# Editing a nanobody against a putative pre-16S rRNA nuclease

The target is a putative pre-16S rRNA nuclease from Eubacteriales: MGRIVALDVGDARIGIAVSDPMKIVANPLNTLFRKKTDEDFEEIARIVREQDAELVVCGLPKSMNNQENAQTAKTREFAEKLKSYISVPVKFFDERLTTVSAERALIEGGVRREDRKNVIDKVAATMILQNYLAYIN

The starting nanobody, numbered sequentially rather than by an antibody scheme, is: EVQLVESGGGLVQAGGSLRLFCAASGFTVSSYDTAWLRQAPGKRREWVALILEIGVALYADSVKDRFTISRDNAKNTVSLQMNSLKPEDTAIYFCARQYNGDLDLWGQGTQVTVSS

Computed backbone of the complex, before any changes:
Amino acid sequence: MGRIVALDVGDARIGIAVSDPMKIVANPLNTLFRKKTDEDFEEIARIVREQDAELVVCGLPKSMNNQENAQTAKTREFAEKLKSYISVPVKFFDERLTTVSAERALIEGGVRREDRKNVIDKVAATMILQNYLAYIN
Amino acid sequence: EVQLVESGGGLVQAGGSLRLFCAASGFTVSSYDTAWLRQAPGKRREWVALILEIGVALYADSVKDRFTISRDNAKNTVSLQMNSLKPEDTAIYFCARQYNGDLDLWGQGTQVTVSS
């Protein structure tokens, strides 16, 4: 049984979370600072291999009225190119405003403002993954 | 000698409250993520709440707004405050340490029973 890796794909950063092998709990793994080159995809592929992942889940950012926007298109484009670098499927998971929810959780958890940018993306990825795990159970 | 020990379980009427504690020894709780899970009779173990080493708390939808996970670094404990309890919350509750994407340390569990 492999793990599930979740991605919160942004313009500058990609938040990465991984499940336990039993697919019960999500764990923040890393924040990838994008170089906007093939290196971004190679690094994700390395993580997928190292984690023995069986699936990659990309959060699909849509507006509150479920309309696709420019960020949605960028996420789909990233995921399509990623498929050529990995041997496991990529699924999208429609998620509500996880970046806003992640920032709120950081504030409530007492994370200082200057520290939030270092962790917000992997916390958002963790929220995406935890919601996905709840969906498939 | 690393371990987690749960306490605070018991019998409570629906609508009541309980506070569970997860005491860690042999390591510092604030250096790890800590999860609460539960298992009801005949059901799979399910996630309840997670507190990240950075202090961020996450909750399952079924307990959101009723349960609060917190950490006391001075006492080296993680706790779960459970309010507005329902019979459906009846389960054995476990705390577990999360490290490198694994739940690598588990407590023995504490029984929570909610009577109607």

All structures and outcomes here are computed predictions about the binding interface, not measurements.

## 1. V56F

What happens when the binder's Val56, in CDR2, becomes phenylalanine?

V56F is predicted to weaken binding greatly, so the starting design remains the running best. Valine rests against the target's helical Ala105 and Leu106. Phenylalanine keeps both and also reaches target Val123. Extra contact alone does not explain the loss, though the ring may be too bulky to sit comfortably.

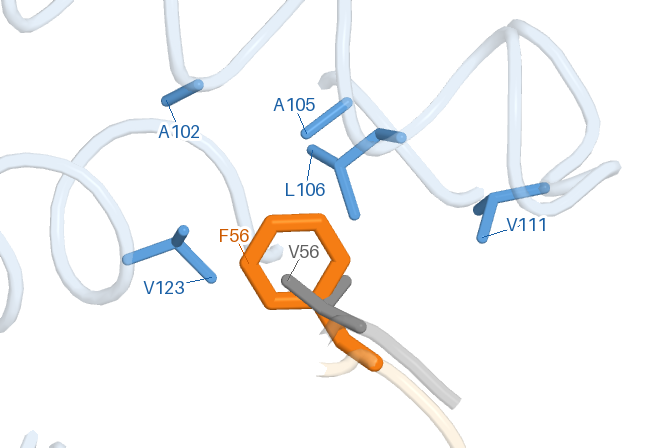
V56F beside target Ala105, Leu106 and Val123, with the old side chain gray, the new one orange and target residues blue. In every panel, a dashed line is a polar contact in that particular model; the description keeps to bonds found in a majority of the models.

## 2. I54Y

How does tyrosine fare in place of the binder's Ile54, also in CDR2?

I54Y is expected to hurt badly. Either side chain meets target Val119. Elsewhere, binder Asp102 gains contact with target Pro21, while binder Gln98 loses its hydrogen bond to target Asn27. The long, polar-tipped ring may suit Val119 less well than compact isoleucine does.

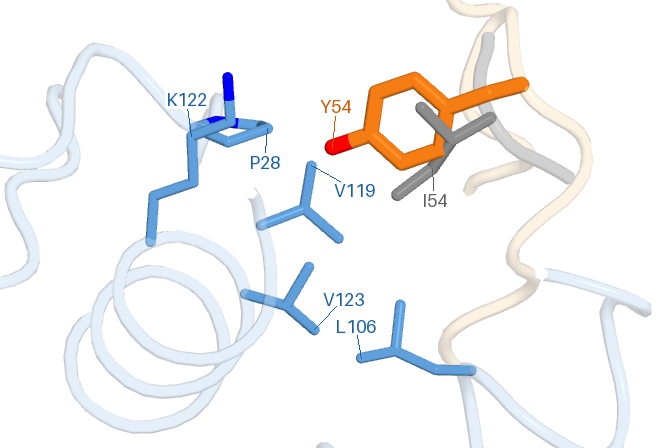
I54Y with target Leu106, Val119, Lys122 and Val123.

## 3. L52W

What follows from replacing the binder's CDR2 residue Leu52 with tryptophan?

L52W is predicted to destabilize the complex severely. Leucine lies against Pro28 on a target strand, whereas tryptophan cannot be placed with confidence. Too little room is a plausible cause, but the uncertain placement leaves this open.

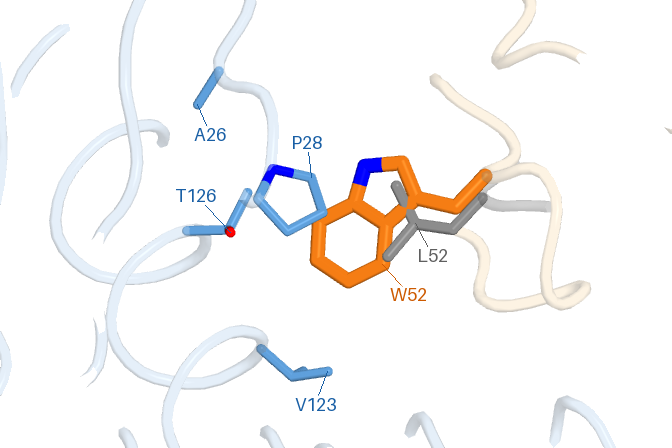
L52W near target Ala26, Pro28, Val123 and Thr126.

## 4. L103V

Does shortening the binder's Leu103, in CDR3, to valine matter?

L103V is expected to hurt. Leucine makes hydrophobic contact with target Val25, while valine holds no consistent contact with the target, probably because it lacks the reach. A new contact between binder Leu58 and target Thr126 does not make up the difference.

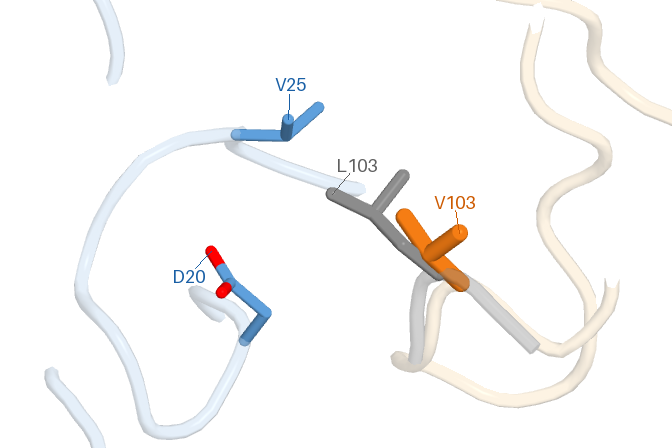
L103V with target Asp20 and Val25.

## 5. L103N

What if the same binder leucine becomes asparagine?

Predicted binding weakens sharply with L103N. Asparagine only grazes target Asp20, Val25 and Asn27, although the binder's framework Leu37 now meets Val25. Together with the valine design, this suggests that position 103 needs both length and nonpolar character.

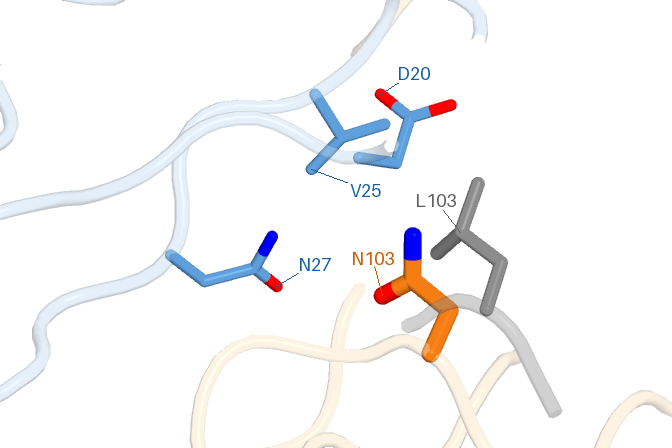
L103N with target Asp20, Val25 and Asn27.

## 6. L50F

How does the complex respond to phenylalanine at the binder's Leu50, in CDR2?

L50F is predicted to destabilize it. Leucine contacts target Val25, and the ring trades that partner for target Thr126. A large aromatic group may be awkward to accommodate between these residues.

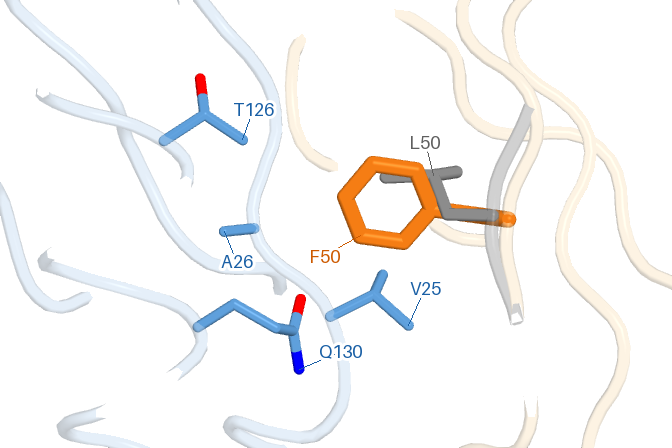
L50F among target Val25, Ala26, Thr126 and Gln130.

## 7. V56I

What does one extra carbon do when the binder's Val56 becomes isoleucine?

V56I is expected to hurt a great deal. The target partners remain Ala105 and Leu106, so the contacts give no explanation. Since isoleucine and phenylalanine are both larger than valine, a tight size limit is a reasonable inference.

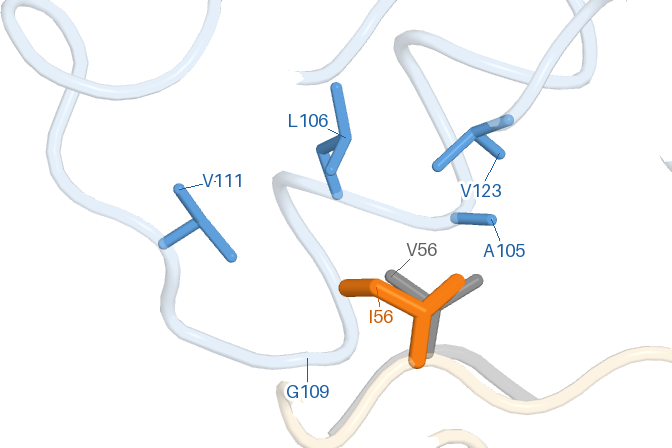
V56I beside target Ala105, Leu106, Gly109 and Val111.

## 8. L58F

How does phenylalanine compare with the binder's Leu58 in CDR2?

L58F is predicted to weaken binding. The ring retains leucine's contact with target Met127 and adds neighboring Thr126. Those contacts do not account for the decline, but a flat, rigid ring may match this helix surface less well than leucine.

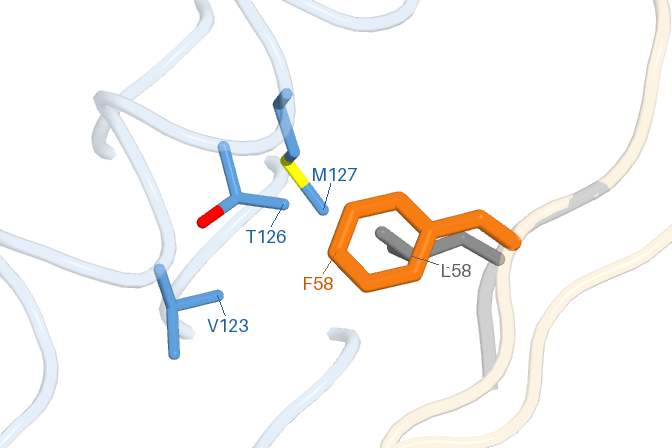
L58F with target Val123, Thr126 and Met127.

## 9. G55H

What comes of giving the binder's Gly55, in CDR2, a histidine side chain?

G55H leaves predicted binding about the same and is not kept. Glycine just brushes target Gly109, whereas histidine settles against it, and binder Leu58 picks up target Thr126. With no side chain, Gly109 may offer too little surface to reward a closer approach.

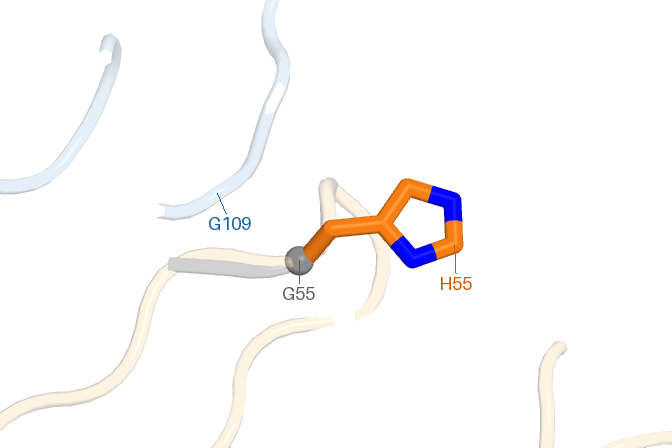
G55H next to target Gly109.

## 10. L52I

Does it matter if the binder's Leu52 becomes its isomer, isoleucine?

L52I is expected to hurt. Both residues lean on target Pro28, so the contacts do not separate them. Isoleucine branches closer to the backbone, and this result, alongside tryptophan's, suggests that shape counts here as well as hydrophobicity.

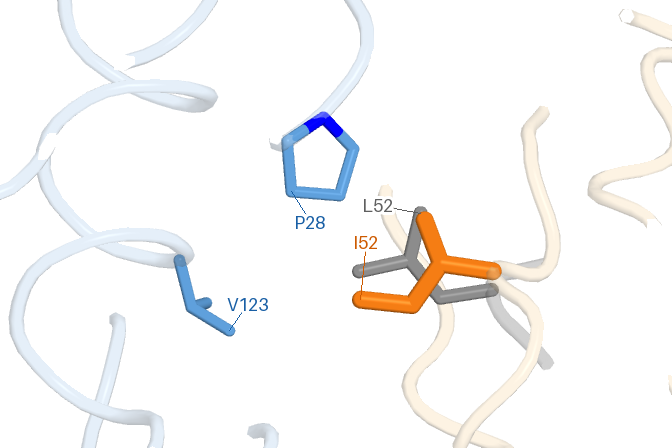
L52I with target Pro28 and Val123.

## 11. I54S

What is the effect of small, polar serine at the binder's Ile54?

I54S is predicted to destabilize the complex strongly. Contact with target Val119 disappears, and serine merely skims target Gly109, although binder Leu58 gains target Thr126. With tyrosine also faring poorly, position 54 seems to want a medium-sized aliphatic side chain.

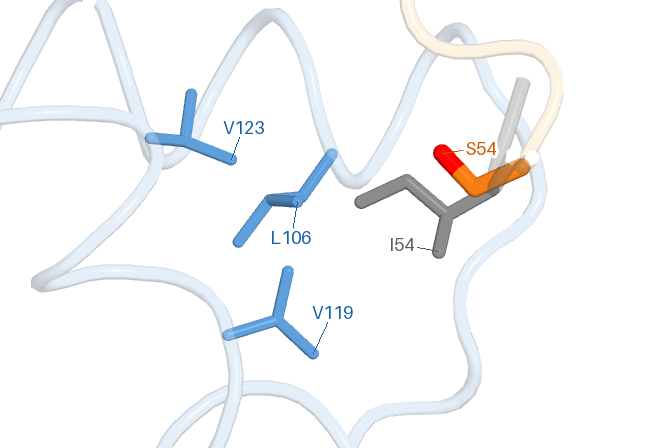
I54S near target Leu106, Val119 and Val123.

## 12. Q98S

What happens when the binder's Gln98, in CDR3, becomes serine?

Q98S is predicted to strengthen binding, and this design becomes the running best. On the target, glutamine contacts Val25 and hydrogen bonds to Asn27 and the Ala26 backbone. Serine keeps only the Asn27 bond. However, binder Asp33 now also bonds to Asn27, while binder Leu58 and Leu103 gain target Thr126 and Asp20, respectively. The shorter side chain may let other residues settle closer.

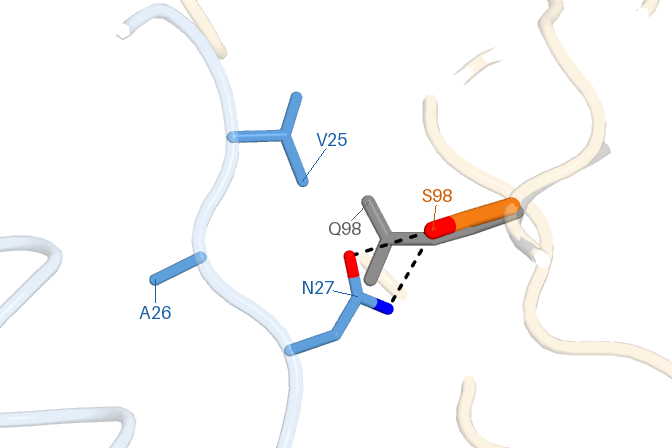
Q98S with target Val25, Ala26 and Asn27.

## 13. G101A

With Ser98 in place, what does alanine do at the binder's Gly101, in CDR3?

G101A is expected to help and joins Q98S in the running best. The backbone hydrogen bond to target Arg3 persists, and alanine adds contact with target Asn27, which loses its bond to binder Asp33. The methyl group may fill a small gap or restrain the loop enough to outweigh that loss.

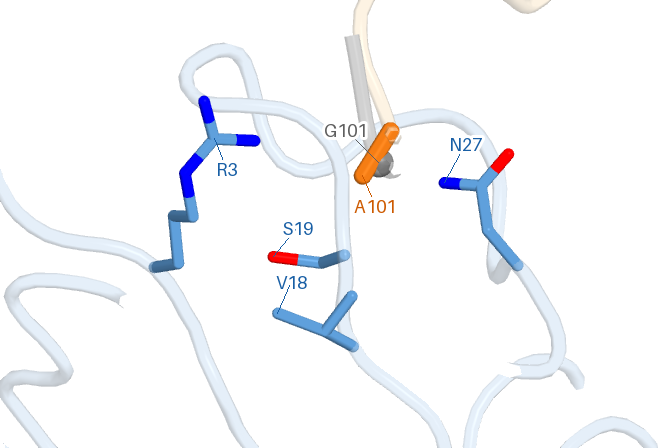
G101A among target Arg3, Val18, Ser19 and Asn27.

## 14. L50S

How does the running best fare when its Leu50 becomes serine?

L50S is predicted to stabilize the complex and is carried forward. Leucine's contact with target Val25 fades to a light touch, and binder Leu58 loses target Thr126, so the contacts do not explain the gain. Given the opposite result with phenylalanine, less bulk may relieve crowding here.

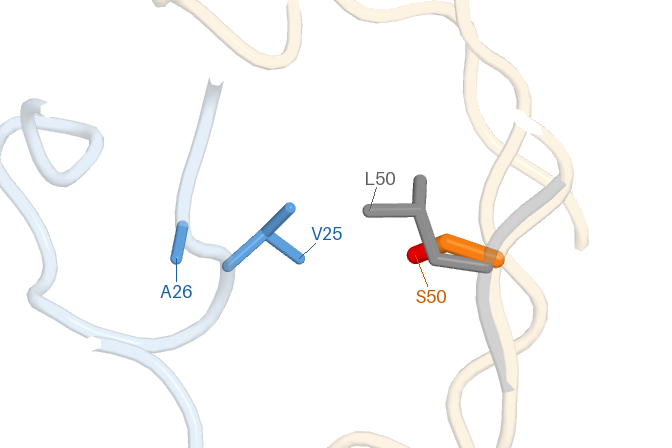
L50S beside target Val25 and Ala26.

## 15. G55Q

What does glutamine do in place of the binder's Gly55?

G55Q is expected to make little difference, and the running best stays as it is. Where glycine scarcely reaches target Gly109, glutamine lies against it and hydrogen bonds to its backbone. Binder Val56 also gains target Val123. The cost of ordering and desolvating a polar side chain may cancel these gains, as it may for histidine.

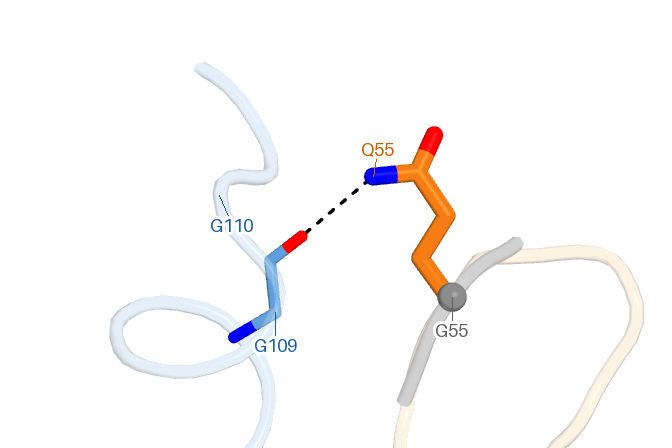
G55Q with target Gly109 and Gly110.

## What this target wants from a binder

The best design overall combines Q98S, G101A and L50S. It has a confidently modelled interface and is predicted to bind much more strongly than the start.

Its sequence is: EVQLVESGGGLVQAGGSLRLFCAASGFTVSSYDTAWLRQAPGKRREWVASILEIGVALYADSVKDRFTISRDNAKNTVSLQMNSLKPEDTAIYFCARSYNADLDLWGQGTQVTVSS

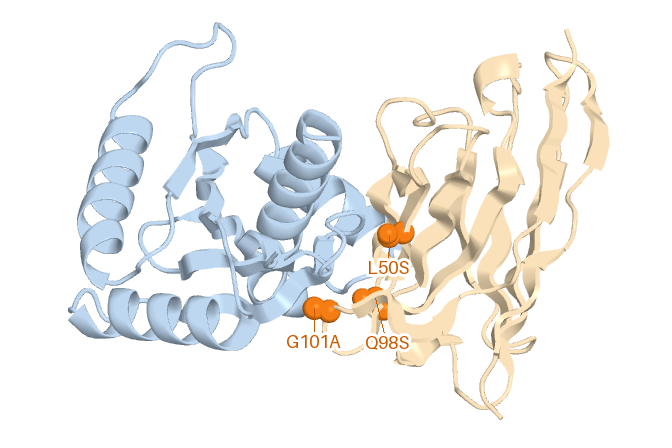
The final complex, with the target pale blue, the binder pale orange and side chains that differ from the start as orange spheres.

In CDR2, the predictions favor closely fitted aliphatic side chains: binder Leu52 against target Pro28, Ile54 against Val119, Val56 against Ala105 and Leu106, and Leu58 against Met127. The binder's framework residues Leu37 and Trp47 meet target Ile24 and Gln130, respectively, though no edit tests them.

In CDR3, they favor small residues around target Asn27, with binder Ser98 hydrogen bonding to it and Ala101 resting against it. Binder Leu103 supplies nonpolar reach to target Val25 and also touches target Asp20. Target Arg3 bonds to the Ala101 backbone and forms a salt bridge with binder Asp102, another untested position, which also contacts target Pro21.

Binder position 50 does best with serine among the residues tried, and position 55 gains nothing clear from histidine or glutamine. The predictions argue against aromatic replacements at binder positions 50, 52, 54, 56 and 58, against shorter or polar side chains at 54 and 103, and even against conservative swaps to isoleucine at 52 and 56.